# Side-chain requirements for a minibinder against a RelE/ParE family toxin

A leucine on the surface of a target helix lies at the centre of this site, where both helices of the starting binder meet it. The target is a bacterial RelE/ParE family toxin from a type II toxin-antitoxin system, and the binder is an 81-residue miniprotein with a long loop between its helices. All structures and binding outcomes described here are computed predictions, with no assay behind them.

Target sequence: MRVFKTRTFQRWAAKSGVTDAMLRDVIAQMERGLIDVDLGGHLYKQRVALPGRGKSGSTRTIIATRFVDVLFFLYGFEKNDRDNISAKELALYRRLAHELLDMNDMQIVAALGKQILTEVSR

Starting binder sequence: PPKIIPTVELIEQALKVIILYQMAATGPGKPNPDNIDAIDPTSSEPLSPEEKAAFKKKGDEGYERFKRRFAENDRLKAEQQ

Predicted starting complex, target first:
């Protein structure tokens, strides 16, 4: 399964100290069926624990996937900064997820070339 | 004739709206003292309530524009089947 970060997520992850290794751990948990919150519309909200910060300071990520061939990290936040996302934001993420999950390979190449996506690799 | 907005362009527009809402909710960035590469020294000051409201307003305007563009794309795709 290919895994991507949006440009918005990448900026947030860099500032928050969330590494690709930590993201791969989240993906492994989800592939084992450990889903924290199913938001509907192929959206999931998953925790990412920061090293040395304890569970009360853990982050939340919004993820789009059908668990087939692709997974997108859309947004991240810490619980101390906000409790949840707004209804308008959720509606926006649902439309974004629909567009991302329906992309073909050429559209993915274009998105990578424009750097609106980056790939999580080993 | 009017054109369908390419998917990649529409995604890019959505990401811009997301950034505006993030600025309204949390400001320009949160310093991380344990990771100096993640610190953004140009964004250390919190936003005033007036600044947050301005970002929220810009976000709402962008959201409504995005909704119209998405609906226009859906309409055009149905007509060009």
């Amino acid at each position: 399964m290919r895994v991507f970060k949006t440009r918005t997520f990448q900026r947030w992850a860099a500032k928050s100290g969330v590494t690709d290794a930590m993201l791969r751990d989240v993906i492994a948990q989800m592939e084992r069926g450990l889903i924290d919150v199913d938001l509907g519309g192929h959206l999931y909200k998953q925790r990412v624990a920061l090293p040395g910060r304890g569970k009360s300071g853990s982050t939340r990520t919004i993820i789009a996937t059908r668990f087939v061939d692709v997974l997108f990290f859309l947004y991240g936040f810490e619980k101390n900064d906000r409790d949840n996302i707004s209804a308008k934001e959720l509606a926006l993420y649902r439309r974004l997820a629909h567009e991302l999950l329906d992309m073909n390979d050429m559209q993915i190449v274009a998105a990578l070339g424009k750097q609106i996506l980056t790939e999580v690799s080993r | 004739p009017p054109k369908i907005i390419p998917t990649v362009e529409l995604i890019e527009q959505a990401l811009k709206v997301i950034i505006l809402y993030q600025m309204a909710a949390t400001g320009p960035g949160k310093p991380n003292p344990d990771n100096i590469d993640a610190i953004d020294p140009t964004s250390s000051e919190p936003l005033s309530p007036e600044e947050k409201a301005a970002f929220k307003k810009k976000g709402d305007e962008g959201y409504e524009r995005f909704k119209r563009r998405f609906a226009e794309n859906d309409r055009l795709k149905a007509e060009q089947q």

Each mutant is made from the running best, initially the starting binder, and compared with it. Replacements are carried forward only when the mutant ranks higher.

## The helical faces

The paired replacements I11L and V17L weaken predicted affinity for the target. Ile11, in the binder's first helix, rests against target residues Leu96, Glu99, Leu100, Met103 and Ile116, whereas leucine reaches only Leu96 and Leu100. Binder position 17 touches the central target leucine, Leu92, with either side chain, and binder Glu12 loses its salt bridge to target Lys114. Isoleucine's branching probably fits this largely hydrophobic patch better, although neither replacement is tested alone.

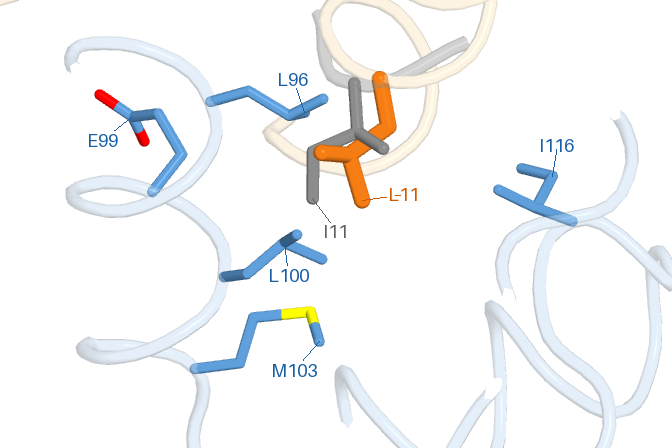
The I11L replacement, with the old side chain in gray, the new one in orange, and target Leu96, Glu99, Leu100, Met103 and Ile116 in blue. Each close-up shows one of several predicted models, with close polar atoms joined by dashes; a bond that most other predictions lack is treated as absent in the text.

With V8Y, the modelled association seems to hold, and the running best is unchanged. Val8 of the binder's first helix touches target Ala111, while tyrosine lies against target Lys114 and Ile116, and the binder shifts. Binder Ala14 and Leu15 now reach target Leu96, but binder Ile11 leaves target Glu99 and Met103, and the salt bridge to target Lys114 breaks. The gains and losses plausibly cancel.

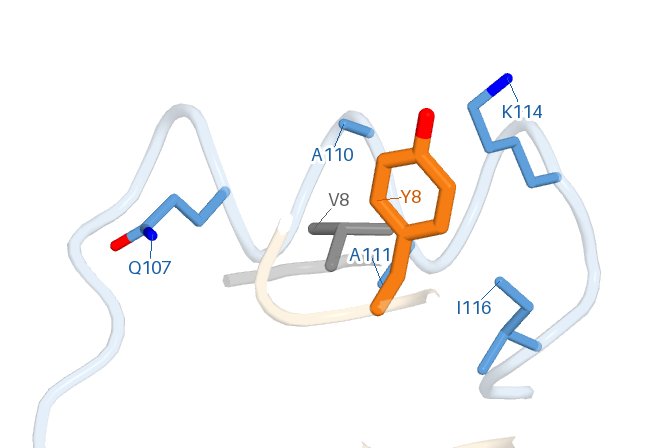
V8Y beside target Ala111, Lys114 and Ile116.

The combination of T7G and Y63Q is predicted to be affinity-reducing. Binder Thr7 only grazes target Glu99, Met103 and Gln107, and glycine grazes Glu99 alone. On the binder's second helix, Tyr63 covers target Lys88 and Leu92; glutamine stays against Lys88 and hydrogen-bonds to its backbone, but leaves Leu92. The cost could come from removing that aromatic cover, from placing flexible glycine in the first helix, or from both.

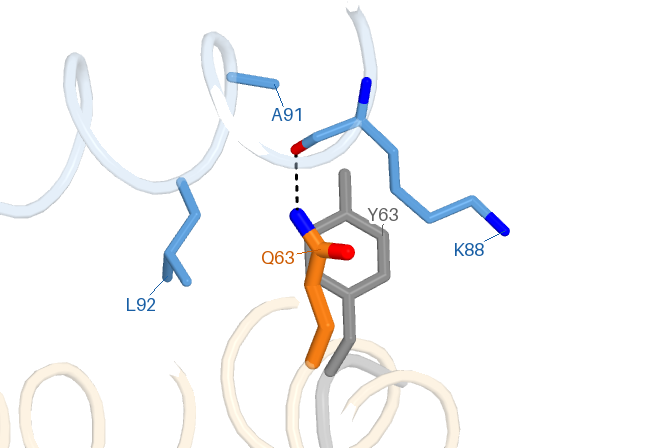
Y63Q beside target Lys88, Ala91 and Leu92.

The I18L replacement improves predicted affinity and enters the running best. Ile18 of the binder's first helix contacts target Leu92 and Tyr93, and leucine keeps both while adding Glu89. Binder Val8, Leu15 and Tyr21 also gain contact with target Gln107, Leu96 and Lys88, respectively, although binder Glu12 loses its salt bridge to target Arg7. Leucine branches one carbon farther from the backbone, which may let the whole helix seat more closely.

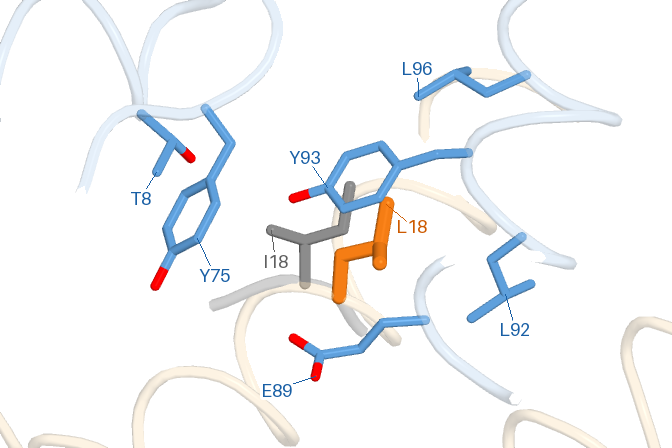
I18L among target Tyr75, Glu89, Leu92, Tyr93 and Leu96.

## The connecting loop and the first helix

With N35D, the predicted association appears unchanged, so the replacement is not kept. Neither asparagine nor aspartate makes a lasting target contact from this position in the binder's loop. Binder Leu10 gains a contact with target Glu99, but the new charge itself has no evident partner.

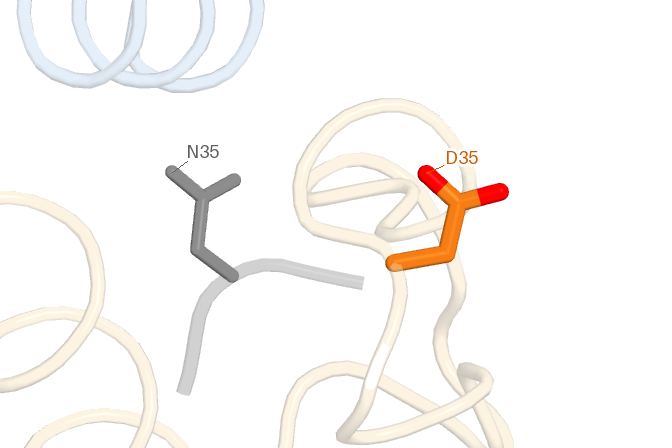
N35D, with the old binder laid onto the new pose and no target residue near enough to draw.

E12P is computed to be strongly affinity-reducing. Binder Glu12 forms a salt bridge with target Lys114 and leans on target Ile116, whereas the proline mutant cannot be placed reliably on the target. The same bridge breaks without net penalty in V8Y, so its loss is unlikely to be the whole explanation. Proline lacks the amide hydrogen needed for helical hydrogen bonding and probably distorts the first helix.

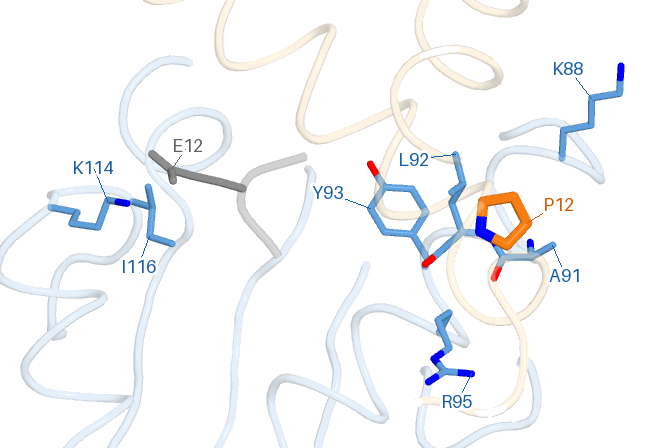
E12P laid onto the earlier design's pose, with target residues including Lys114 and Ile116.

P28K raises predicted affinity and is carried forward alongside I18L. In the preceding design, Pro28 of the binder's loop has no stable target contact, while lysine forms a salt bridge with target Asp81. Farther along the loop, binder Thr42 gains packing against target Arg11 and a hydrogen bond to target Lys15. The complementary charge is a likely contributor, and removing proline's constraint may also help the loop settle.

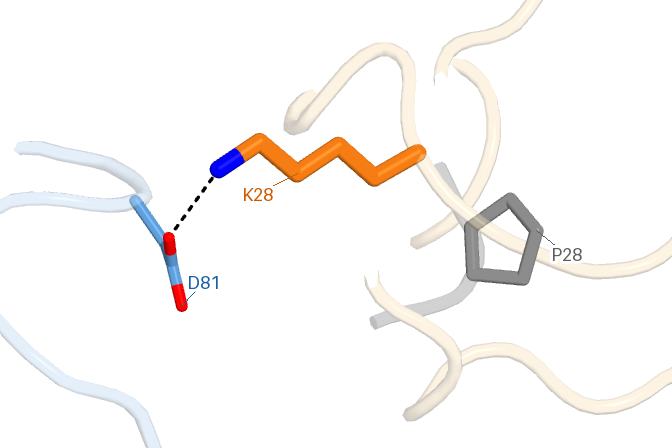
P28K and target Asp81, with the old binder laid onto the new pose.

With T26Y, the modelled association seems to deteriorate. Thr26, at the end of the binder's first helix, touches target Asp81 and Arg82, but tyrosine retains only Asp81. Binder Thr42 also loses its contacts with target Arg11 and Lys15, while binder Asp37 gains a salt bridge to target Arg7. The ring may be too bulky for this junction, displacing the loop that follows.

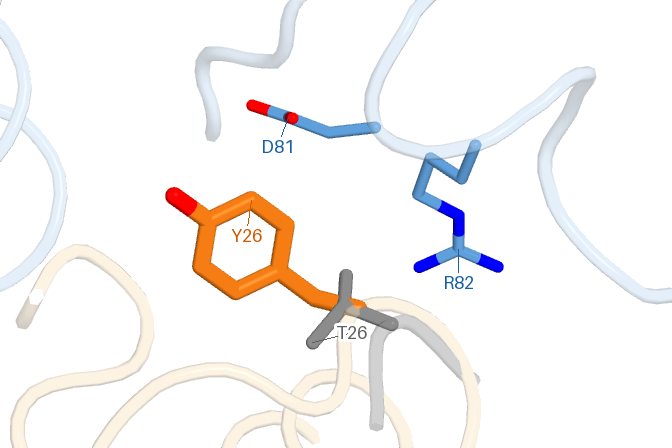
T26Y beside target Asp81 and Arg82.

Together, L10A and L18V are predicted to be strongly affinity-reducing. Binder Leu10 merely brushes target Glu99, and alanine makes no lasting contact. At binder position 18, valine keeps target Leu92 and Tyr93 but falls short of Glu89. This fits a need for leucine's reach, although a contribution from L10A cannot be excluded.

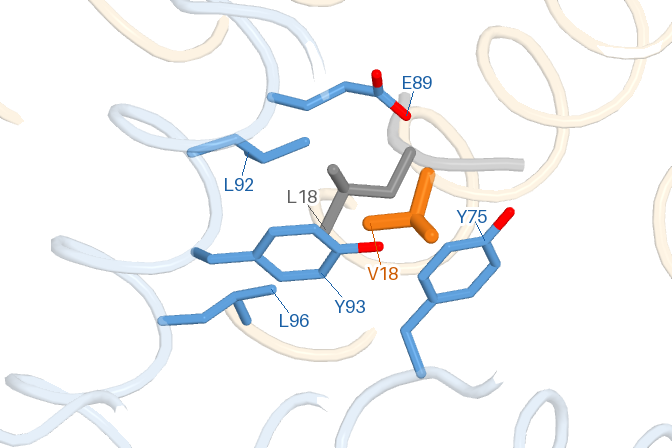
L18V among target Glu89, Leu92, Tyr93 and Leu96.

## The loop opposite target Arg11 and Lys15

S44D leaves predicted affinity about as it is and is not retained. Binder Ser44 has no regular partner on the target, whereas aspartate forms a salt bridge with target Lys15. However, binder Asp40 loses its own bridge to that lysine, and binder Thr42 exchanges its packing and hydrogen bond there for a backbone hydrogen bond. The lysine appears simply to change partners.

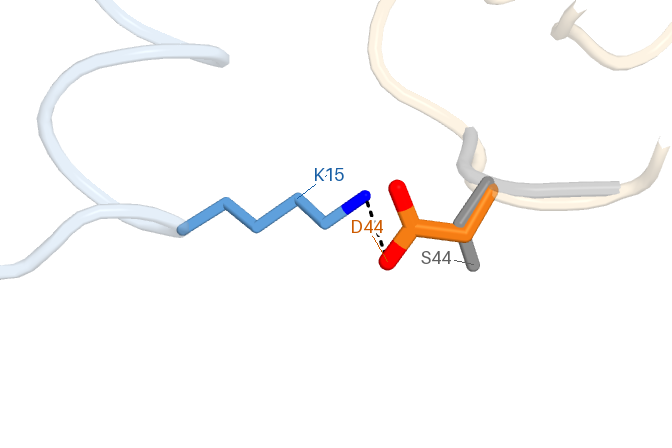
S44D beside target Lys15.

With D40E, the computed association appears to weaken. Binder Asp40 pairs with target Lys15, while the longer glutamate pairs with target Arg11. Binder Thr42 loses its packing against target Arg11 and Trp12, along with its hydrogen bond to Lys15. Since the charge is conserved, the extra methylene probably disturbs the fit of the loop.

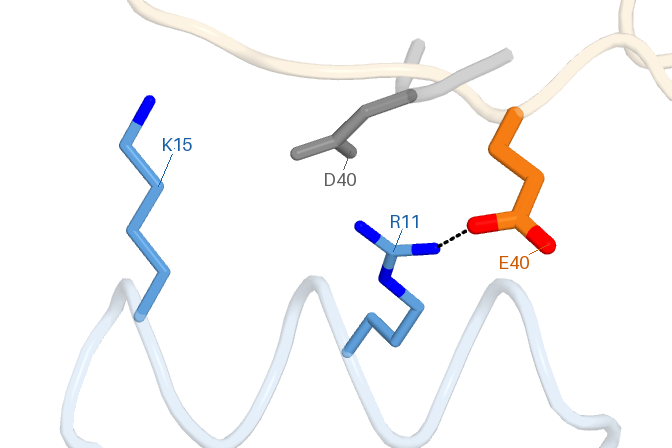
D40E with target Arg11 and Lys15.

## The surface around target Leu92 and its flanks

Y21M is predicted to be affinity-neutral, and the running best keeps its tyrosine. Tyr21 of the binder's first helix lies across target Lys88, Glu89 and Leu92, and methionine preserves the contacts with Lys88 and Glu89. An aromatic ring therefore seems dispensable here, provided a long nonpolar side chain can lie along the carbon stems of these charged residues.

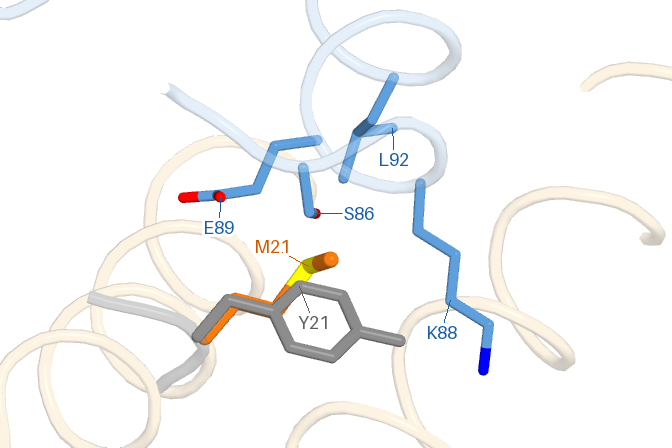
Y21M beside target Lys88, Glu89 and Leu92.

L18Y greatly weakens predicted affinity. Binder Leu18 fits among target Glu89, Leu92 and Tyr93, whereas tyrosine, despite its size, contacts only Leu92. Binder Leu15 also loses target Leu96, and binder Tyr21 loses target Leu92. The ring probably exceeds the available space and loosens the neighbouring packing.

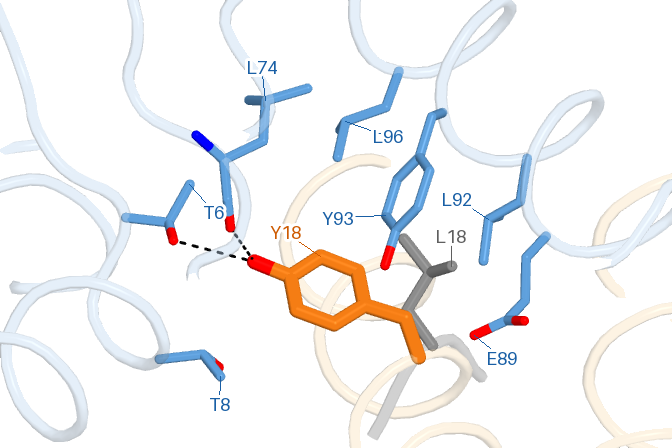
L18Y among target Glu89, Leu92, Tyr93 and Leu96.

With Q22L and T42I, the modelled association seems to deteriorate sharply. Position 22 of the binder's first helix touches target Tyr75 as either glutamine or leucine. In the binder's loop, Ile42 keeps threonine's packing against target Arg11, Trp12 and Lys15, but its hydrogen bond to Lys15 now uses the backbone. These modest changes do not explain so large a loss. Both replacements remove a polar group, and either could be responsible.

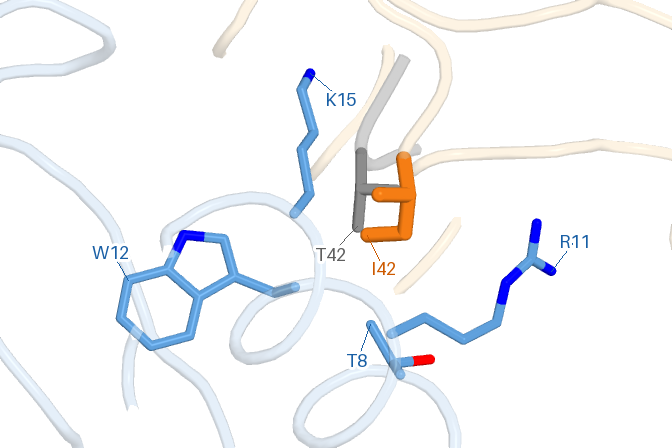
T42I beside target Arg11, Trp12 and Lys15.

Y21N is computed to be affinity-reducing. Of the target residues under binder Tyr21, asparagine keeps Glu89 and gives up Lys88 and Leu92. In the second helix, binder Tyr63 and Phe66 also lose target Leu92 and Arg95, respectively. Because methionine is tolerated without reaching target Leu92, the likelier problem is that asparagine is too short and polar to lie along target Lys88.

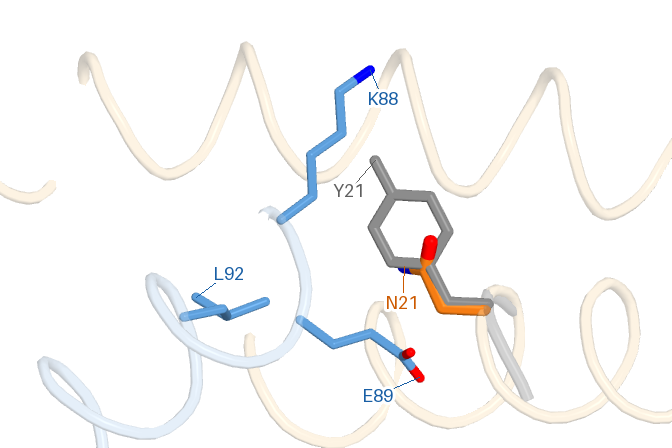
Y21N beside target Lys88, Glu89 and Leu92.

L18I, which restores the starting residue, lowers predicted affinity. Isoleucine keeps target Leu92 and Tyr93 but loses Glu89, while binder Leu15 and Tyr21 withdraw from target Leu96 and Leu92, respectively. The preference for leucine thus persists in the presence of P28K. As the two side chains are isomers, it most likely reflects shape.

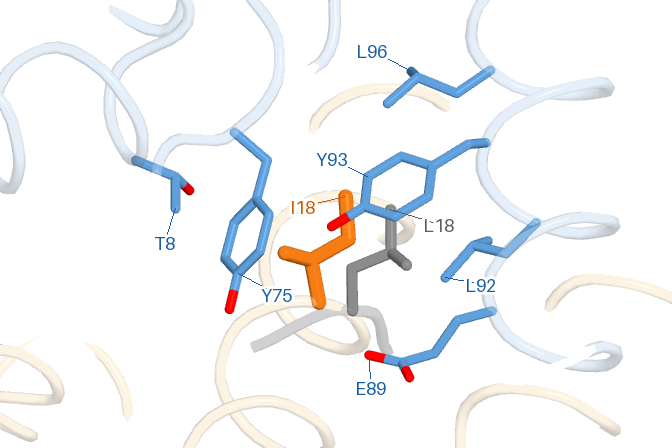
L18I among target Tyr75, Glu89, Leu92, Tyr93 and Leu96.

With P31G and F66L, the predicted association seems to improve, and both replacements join the running best. Binder loop position 31 makes no persistent target contact as proline or glycine. In the binder's second helix, Phe66 touches target Leu92 and Arg95, and leucine retains only Leu92. Elsewhere, binder Leu15 gains target Thr6 and binder Ile39 makes a backbone hydrogen bond to target Arg11, while binder Thr7 and Tyr21 lose target Gln107 and Leu92, respectively. The contacts give no clear explanation. A more flexible loop may help, but neither replacement can be credited alone.

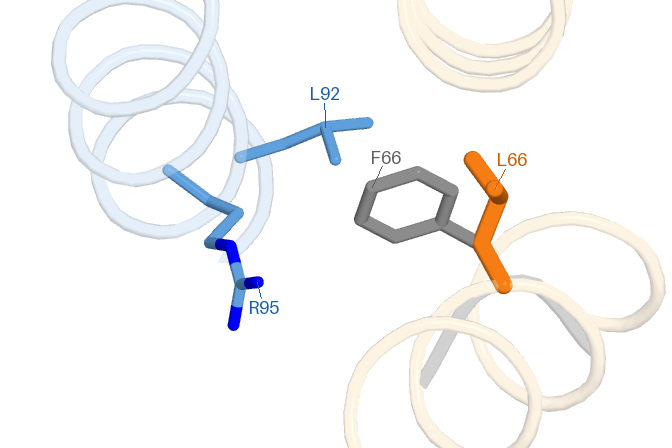
F66L beside target Leu92 and Arg95.

## The interface as a whole

The best design overall carries I18L, P28K, P31G and F66L. Its predicted binding is far better than that of the starting binder, and its interface is modelled with confidence.

Final binder sequence: PPKIIPTVELIEQALKVLILYQMAATGKGKGNPDNIDAIDPTSSEPLSPEEKAAFKKKGDEGYERLKRRFAENDRLKAEQQ

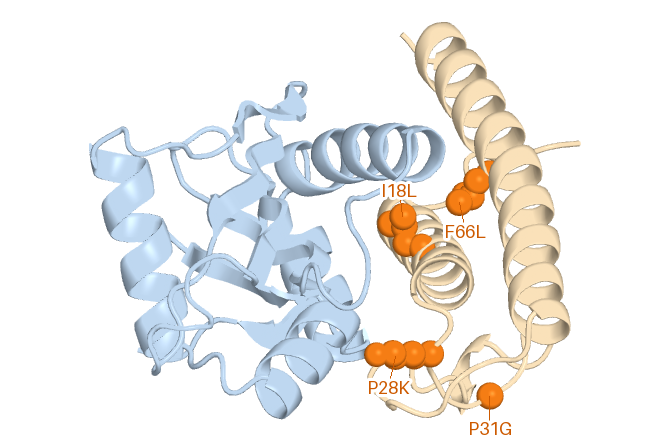
The whole final complex, with the target in pale blue, the binder in pale orange, and the side chains introduced by I18L, P28K, P31G and F66L as orange spheres.

The predictions favor a first helix whose nonpolar side chains closely match the target surface from Glu89 to Met103. The clearest preference is for leucine at binder position 18, against target Glu89, Leu92 and Tyr93. Binder position 21 suits a long side chain, tyrosine or methionine, over target Lys88 and Glu89. Isoleucine at binder position 11 and tyrosine at 63 also appear preferable, and leucine at 66 is favored together with glycine at 31, although these conclusions rest on paired replacements.

Around this core, the predictions favor well-placed polar partners: binder Lys28 for target Asp81, and binder Asp40 and Thr42 for target Arg11 and Lys15. Salt bridges from binder Glu12, Asp60 and Asp74 to target Lys114, Lys88 and Arg95, respectively, complete the modelled rim. In the binder, the predictions disfavor proline at helical position 12, tyrosine at 18 or 26, isoleucine at 18, asparagine at 21, a longer acid at 40, and the joint exchange of Gln22 and Thr42 for hydrophobic residues.